# Fitting a helical minibinder to a TetR-type protein

A site built mostly from helices, with methionines and leucines lying beside polar and charged groups, poses a chemical problem. A binder has to cover the oily surface while leaving the polar groups a partner or access to water. Here the site belongs to an HTH tetR-type domain-containing protein from Leucobacter, and the binder is a 67-residue minibinder.

Every structure and outcome below is computed, not measured. Each round edits the best design so far, called the template.

Target sequence: MRHTRLSLTENARRLTAKHGMNGFTVEELCEIVGISRRTFFNYFHTKEDAIIGRPSDAISDELAEWFVARGTGDAELGPALMNDLVEVSWRSFDEMLQITGSLTDMHALLEKEPEFMTRLIRENKAQHEMVRALIAKREGLEPEDPRVQLALMSLMPIVLTAAGHYFATVGSGAEPVSMRGVLEETLAQVRRLFRDPDAPIGGASPNP

Starting binder: PPTREELRNALPAFLNTTTTFVFLVELSARKIREMIESGEPIDEKRLRAHISIATESAEALADNFRA

Backbone model:
């Protein structure tokens, strides 16, 4: 059964793509989804917010708590951080697959109502800052610490490569690939690129 | 300081918007290719819209790398 919040976003995008922003009312949207106007405002402040969508339905509270709790708080970043970021990433992406048709509607809506692009860009920037805060909280660092920014910057090419590969194959009509598998393979490839060929294995040196 | 709810949603929201921009670049490029390969007269307004969606999405993705 589809979450009410996802259904509102899916239908709002479809209606906007077909009729434009002013071509339907909140009341009409609510009737389609089968909820009251009061229930709609529990999820979104405005019709525009429903169209843009909020990703609060992408992961559980338990997964977010799991991520933060895995930090040691000793201000030393290690490969466990990247493994855990990839783990959360593919789980969030699985939710998005359930509404893939709404991404096509988002594209059609942006063709008709280009002002929403500015809203998406603003939302992306706000979320970037919040992810920085999340990593900092996990690691016991300040959000402004350069190591926090480096961790965030290191995640982005992994996600971008995986998403680009995935959507190119979906658009071609090919069989779907595992997003988890693509993300894990991409991370492994990045690690091979950064491996120091001259580094000692194991690292321990005997004492004289 | 961010609330617990804001922190809970930060990574999924960032991944969702990032994935959305990747999808928009890919679909816009596909639409442009289809328009060119169709043999039909080019609708310049639609072509400009697809180019704008692709370039603005790509710029948003690139901005994630800025400090």
């Amino acid at each position: 059964m589809r979450h009410t919040r996802l259904s509102l976003t899916e239908n709002a995008r479809r209606l906007t793509a077909k009729h434009g922003m002013n071509g339907f009312t909140v009341e009409e949207l609510c009737e389609i989804v089968g909820i009251s106007r009061r229930t709609f405002f529990n999820y979104f402040h405005t019709k525009e917010d429903a169209i843009i969508g909020r990703p609060s339905d992408a992961i559980s509270d338990e997964l977010a708590e799991w991520f933060v709790a895995r930090g040691t708080g000793d201000a030393e970043l290690g490969p466990a951080l990247m493994n855990d970021l990839v783990e959360v990433s593919w789980r969030s992406f699985d939710e998005m697959l359930q509404i893939t048709g709404s991404l096509t509607d988002m594209h059609a809506l942006l063709e008709k109502e280009p002002e929403f692009m500015t809203r998406l860009i603003r939302e992306n920037k706000a979320q970037h800052e919040m992810v920085r805060a999340l990593i900092a909280k996990r690691e016991g660092l300040e959000p402004e610490d350069p190591r926090v920014q480096l961790a965030l910057m290191s995640l982005m090419p992994i996600v971008l490569t995986a998403a680009g590969h995935y959507f190119a194959t979906v658009g071609s009509g090919a069989e779907p690939v595992s997003m988890r598998g693509v993300l894990e393979e991409t991370l492994a490839q990045v690690r091979r690129l950064f491996r120091d060929p001259d580094a000692p294995i194991g690292g321990a040196s005997p004492n004289p | 300081p961010p609330t617990r709810e804001e922190l809970r949603n930060a990574l999924p929201a960032f991944l969702n918007t990032t994935t959305t921009f990747v999808f928009l670049v890919e679909l816009s490029a596909r639409k442009i290719r289809e328009m060119i390969e169709s043999g039909e007269p080019i609708d310049e307004k639609r072509l400009r819209a697809h180019i704008s969606i692709a370039t603005e999405s790509a710029e948003a993705l690139a901005d994630n790398f800025r400090a």

## Round 1: N16P and T19F

Problem: Compared with the template, does the version with N16P and T19F have improved predicted binding?

Solution: No, predicted binding declines, and both edits are dropped. In the binder's first helix, Asn16 rests against target Met96; Pro16 keeps that contact and adds Ser92. Replacing Thr19 with phenylalanine keeps target Phe93 but trades Met96 and Phe167 for Ser89, Val159, Ala163 and Met179. Proline cannot donate a helical backbone hydrogen bond, which makes it a suspect, though neither edit is isolated.

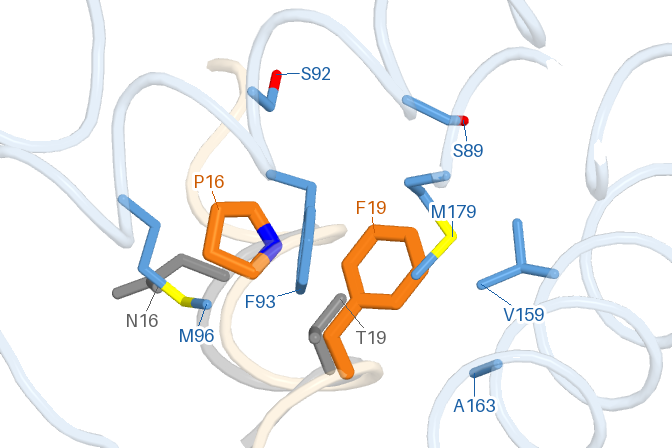
T19F and N16P near target Ser92, Phe93, Met96 and Val159, with old side chains gray, new ones orange and target residues blue. Dashes in these pictures mark polar contacts in a single prediction; only those that persist from model to model count as bonds in the text.

## Round 2: N16W

Problem: If we introduce N16W, should we expect the binder to improve?

Solution: Yes, improvement is expected, and N16W joins the template. Where Asn16 meets only target Met96, Trp16 also reaches Ile52, Gly53, Arg54, Pro55, Ile99, Met106 and Leu120. Its broad ring probably buries nonpolar surface that a small amide leaves uncovered.

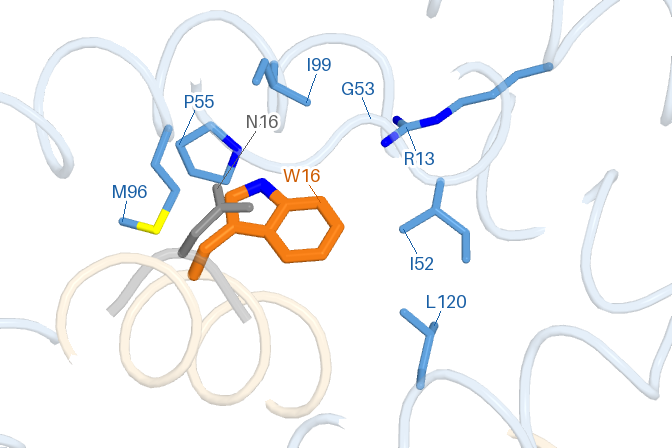
N16W among target Ile52, Pro55, Met96, Ile99 and Leu120.

## Round 3: W16P and L24F

Problem: Would you expect W16P with L24F to loosen the binder's hold?

Solution: Yes, the predicted hold loosens greatly, so the template stays. Pro16 only grazes target Met96 and Gln127, giving up the tryptophan's broad contact. Further along the helix, Phe24 keeps the leucine's contacts with target His107 and Leu110 and adds Met106 and Leu120. The whole binder also shifts. Losing the tryptophan is the likelier cause, given Round 2.

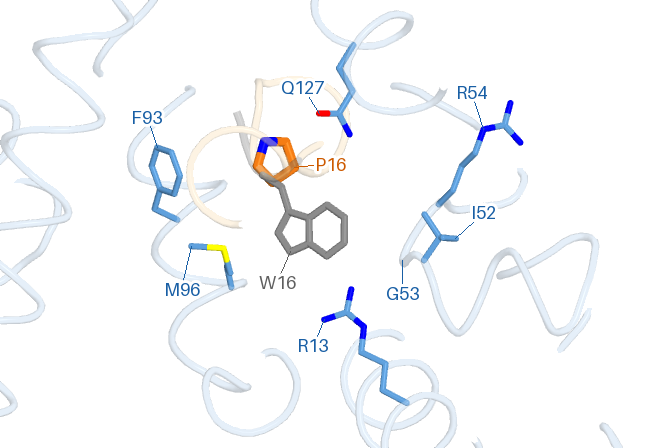
W16P near target Ile52, Arg54, Met96 and Gln127.

## Round 4: T18H

Problem: Does T18H improve or worsen predicted binding?

Solution: Neither; it looks neutral and is not kept. Binder Thr18, in the first helix, hydrogen-bonds to target Asn124 and touches Met156. His18 retains only the methionine contact. New hydrogen bonds elsewhere, including one from binder Trp16 to target Thr100, may offset the loss.

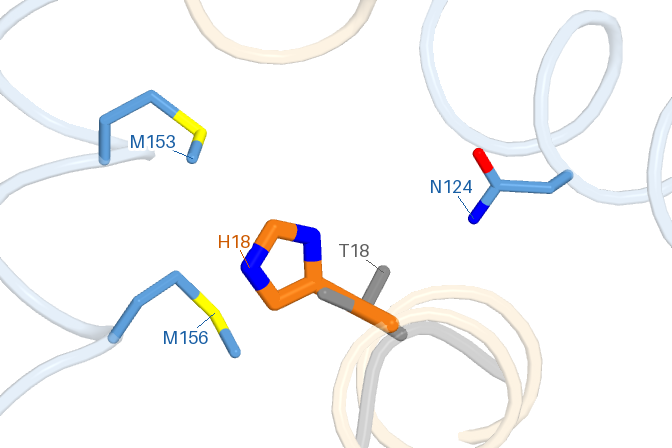
T18H beside target Asn124, Met153 and Met156.

## Round 5: W16P and R46K

Problem: Do W16P and R46K undermine what the template already does well?

Solution: Yes, they severely undermine predicted binding and are discarded. In the template, Trp16 lies against target Met96 and its surroundings, while Arg46 in the binder's second helix forms a salt bridge with target Glu111. The variant cannot be placed reliably, so its contacts are unknown. Since lysine preserves the positive charge, suspicion again falls on the proline.

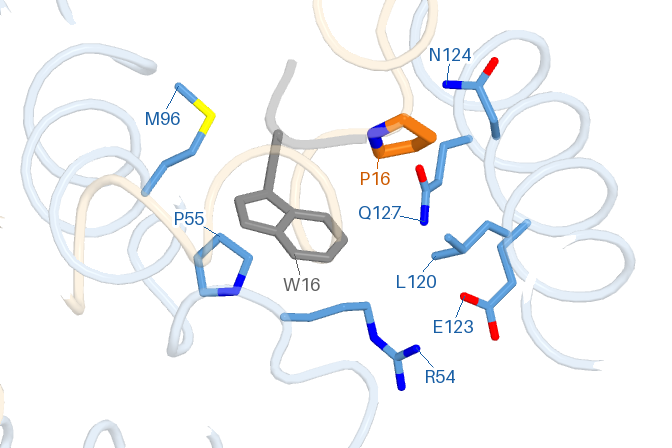
W16P, with the variant laid onto the template's pose, near target Pro55, Met96, Leu120 and Gln127.

## Round 6: T19F and L24F

Problem: Would the variant with T19F and L24F be predicted to bind more weakly than the template, or more strongly?

Solution: More strongly, the prediction says, and both edits are carried forward. Binder Thr19 touches target Met96 and Leu160, whereas Phe19 sits among Leu97, Thr100, Leu103, Ala163 and Phe167. Binder Phe24 adds target Met106 and Met117 to the leucine's His107 and Leu110. The rings plausibly cover more hydrophobic surface, though the credit cannot be divided. Each edit has already appeared in a losing pair with Pro16, which strengthens the case against that proline.

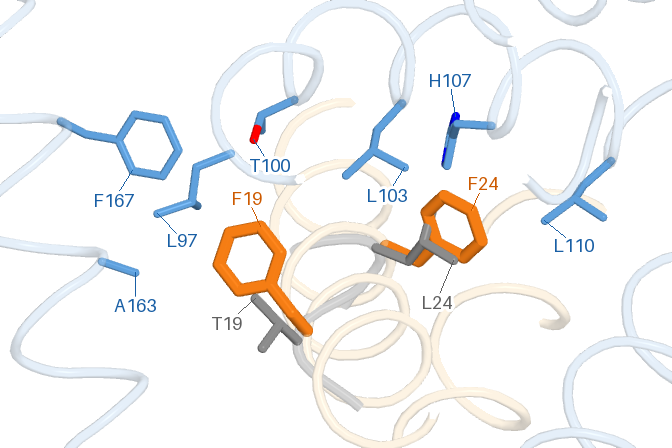
T19F and L24F with target Leu97, Leu103, His107, Leu110 and Phe167.

## Round 7: F23Y and A67Y

Problem: Set against the template, does the version with F23Y and A67Y show improved predicted binding?

Solution: No, predicted binding declines, and neither edit stays. Binder Phe23 lies against target Thr100, Leu103 and Thr104. Tyr23 exchanges Thr100 for target Phe167 and hydrogen-bonds to Thr104. At the binder's tail, Tyr67 settles against target Gln149, which alanine only brushes. Binder Phe14 loses target Met153, and binder Phe24 loses target Met117. Those losses may outweigh the new hydrogen bond, but which edit is responsible is unclear.

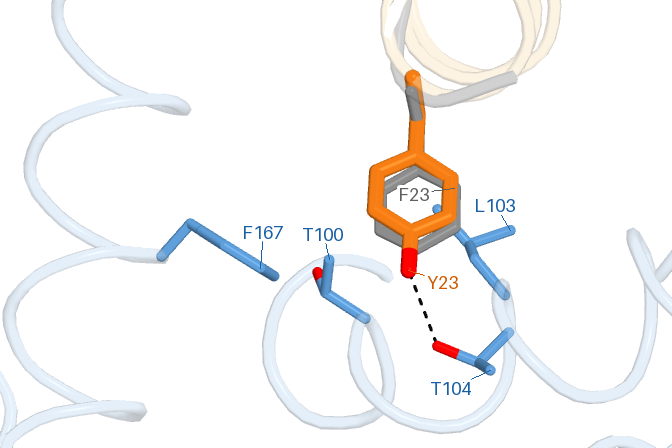
F23Y beside target Thr100, Leu103, Thr104 and Phe167.

## Round 8: R8I and N9Q

Problem: If we introduce R8I and N9Q, should we expect improvement?

Solution: No, expect no meaningful change; the template stands. Early in the first helix, Arg8 forms salt bridges with target Asp57 and Asp61. Ile8 instead makes nonpolar contact with target Ile59, Ala64, Phe67, Val88 and Leu134. Binder Asn9 hardly engages, while Gln9 hydrogen-bonds to the backbone of target Ile59. The exchange appears to be an even one.

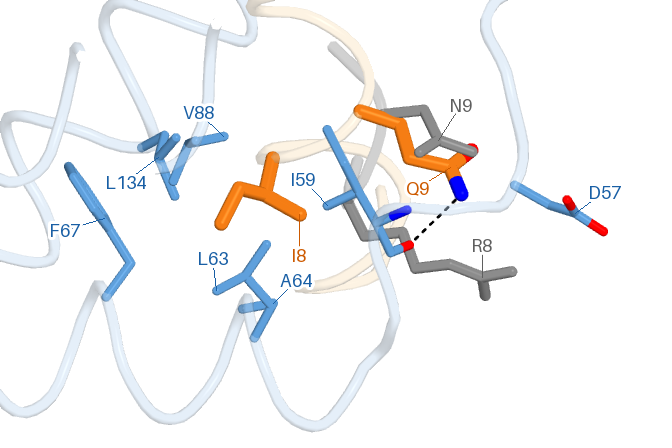
R8I and N9Q near target Asp57, Ile59, Phe67 and Val88.

## Round 9: N9T and F21V

Problem: Would you expect N9T with F21V to loosen the hold on the target?

Solution: Yes, the modelled hold loosens sharply, and both are rejected. Binder position 9 goes from glancing contacts to none that persist. Phe21, in the first helix, spans target Met117, Leu120, Ile121 and Asn124, but Val21 reaches only Leu120. Valine is smaller and less suited to helices, so F21V seems the costlier edit.

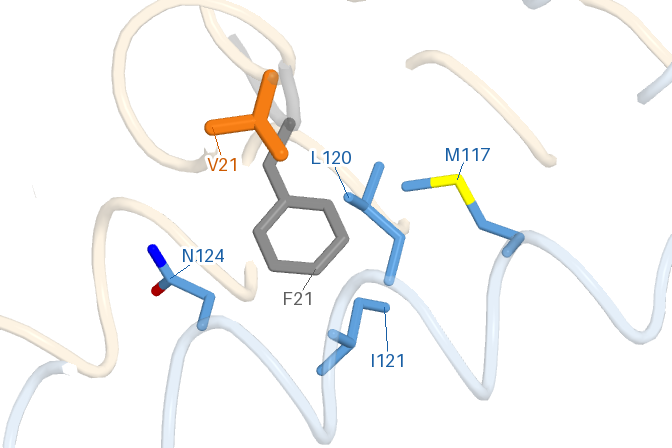
F21V facing target Met117, Leu120, Ile121 and Asn124.

## Round 10: A67S

Problem: Can you tell whether A67S improves or worsens predicted binding?

Solution: Neither; the prediction is neutral, and alanine stays. The binder's terminal Ala67 skims target His128, Arg132 and Gln149. Ser67 gains a backbone hydrogen bond with Arg132, but at a presumably mobile chain end, competing with water, such a bond may be worth little.

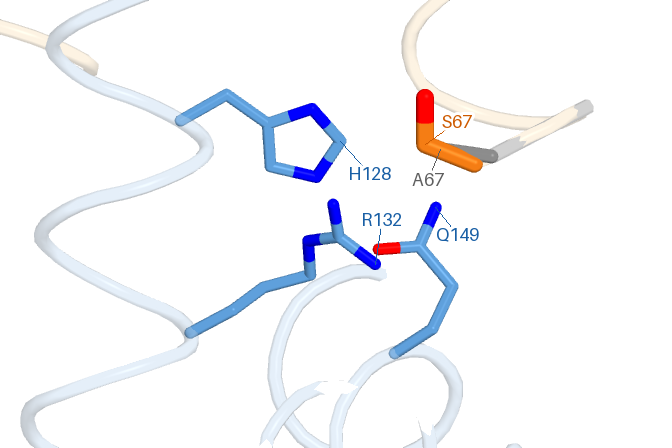
A67S near target His128, Arg132 and Gln149.

## Round 11: A10G and T18H

Problem: Do A10G and T18H undermine the template's fit?

Solution: Yes, predicted binding suffers greatly, and neither is kept. Binder Ala10 nestles against target Met130 and Val131; Gly10 merely brushes target Ser60, and the binder changes position. His18 again lacks the threonine's bond to target Asn124, touching Met156 and Leu160. Because T18H alone is neutral on an earlier template, glycine is the likelier cause: it removes a contacting methyl group and makes helices more flexible.

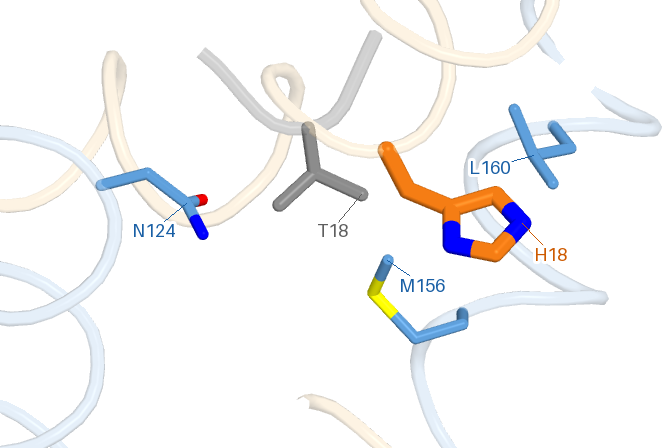
T18H with target Asn124, Met156 and Leu160.

## Round 12: F21I and S28L

Problem: Should we expect weaker or stronger binding from F21I with S28L?

Solution: Much weaker, by prediction, so the template is unchanged. Binder Ile21 keeps target Met117, Ile121 and Asn124 but loses the phenylalanine's contact with Leu120. Binder Ser28 hydrogen-bonds to target His107, whereas Leu28 cannot and scarcely reaches target Leu110. Either loss could matter, although this round and Round 9 both fit a preference for the flat ring at position 21.

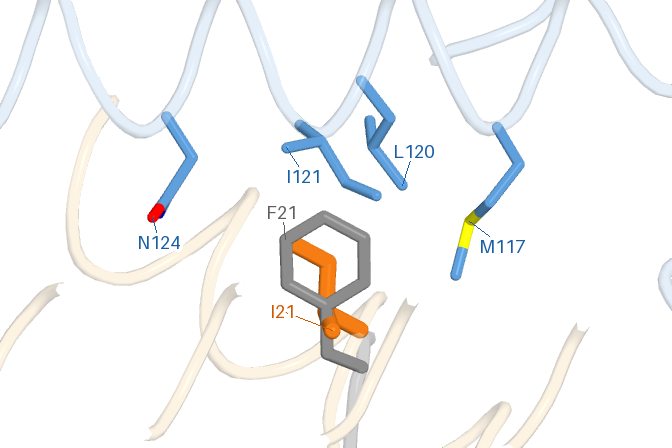
F21I facing target Met117, Leu120, Ile121 and Asn124.

## Round 13: R8G

Problem: Compared with the template, has the R8G version improved in predicted binding?

Solution: No, predicted binding is on a par, and Arg8 stays. Glycine gives up the salt bridges to target Asp57 and Asp61 and the hydrogen bond to the Ile59 backbone, leaving faint contact with Ser60 and Ala64. Together with Round 8, this suggests that the arginine's interactions add little, perhaps because water satisfies these charges almost as well.

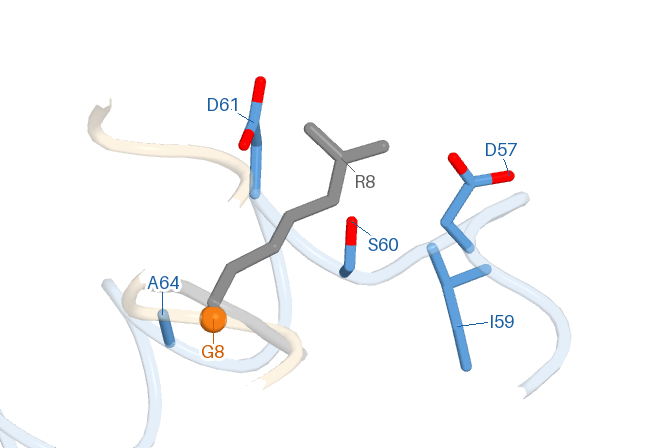
R8G near target Asp57, Ile59, Ser60 and Asp61.

## Round 14: F19I and R46Y

Problem: With F19I and R46Y introduced, should we expect a better binder?

Solution: No, expect little change; neither is adopted. Binder Ile19 touches target Phe93 in place of the phenylalanine's patch around Leu103 and Phe167. Binder Tyr46 loses the arginine's salt bridge to target Glu111 and finds no lasting partner. New hydrogen bonds from binder Glu5 and Asn9 to the target loop spanning Ser56 to Ile59 may compensate. Neither Phe19 nor Arg46 appears indispensable.

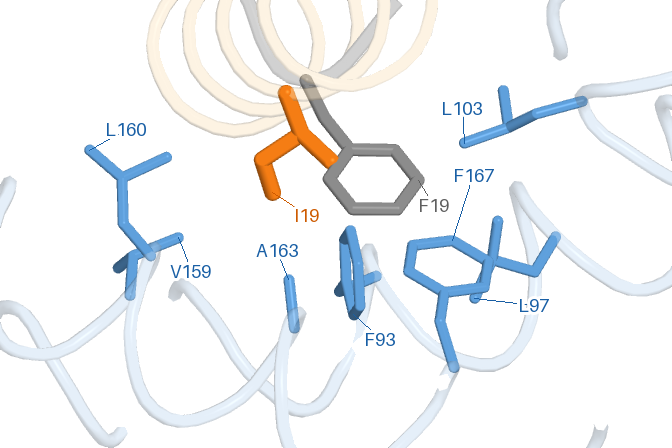
F19I among target Phe93, Leu97, Leu103 and Phe167.

## Round 15: F14H

Problem: Would you expect F14H to loosen this binder's hold?

Solution: Yes, the predicted hold loosens, and Phe14 stays. This first-helix ring lies against target Asn124, Gln127, His128, Leu152 and Met153. His14 hydrogen-bonds to target Asn124 and His128 and gains Val131, but loses Leu152 and Met153. The new bonds probably fail to repay the lost hydrophobic contact and the cost of stripping water from histidine.

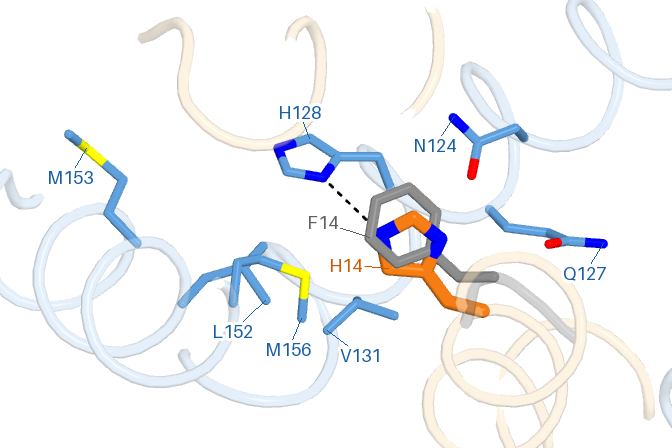
F14H among target Asn124, His128, Leu152 and Met153.

## What this target wants from a binder

The best design is the Round 6 template, carrying N16W, T19F and L24F. It is predicted to bind far better than the start, with a confidently modelled interface.

Final binder: PPTREELRNALPAFLWTTFTFVFFVELSARKIREMIESGEPIDEKRLRAHISIATESAEALADNFRA

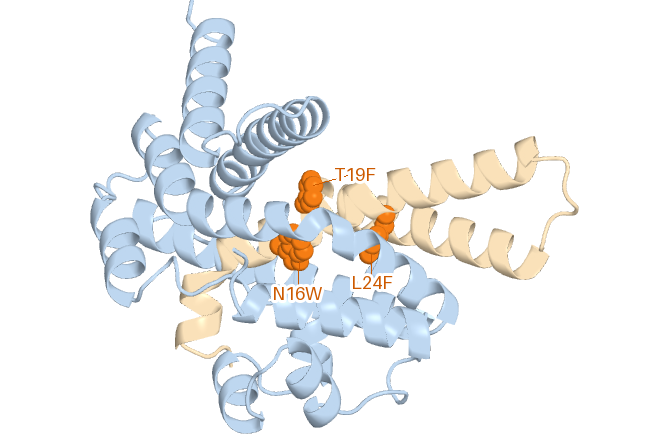
The whole final complex, target pale blue and binder pale orange, with the N16W, T19F and L24F side chains as orange spheres.

The predictions favor an intact first helix bearing large nonpolar side chains. Binder Trp16, which ends up against target Met96 and Ile99, is the only gain traced to a single edit. Binder Phe14, beside target Leu152 and Met153, is preferred to histidine. Paired edits suggest keeping binder Phe21 against target Leu120 and Ile121, and binder Ala10 against target Met130 and Val131; they more tentatively support the binder's Phe23 and Ser28. Its Phe19 and Phe24 help together, though position 19 also appears to tolerate isoleucine.

The predictions are largely indifferent to the salt bridges from binder Arg8 and Arg46, and to an added hydrogen bond at the tail. They disfavor designs with proline at 16, glycine at 10 or a smaller branched side chain at 21, and they warn against trading hydrophobic contact at 14 for hydrogen bonds.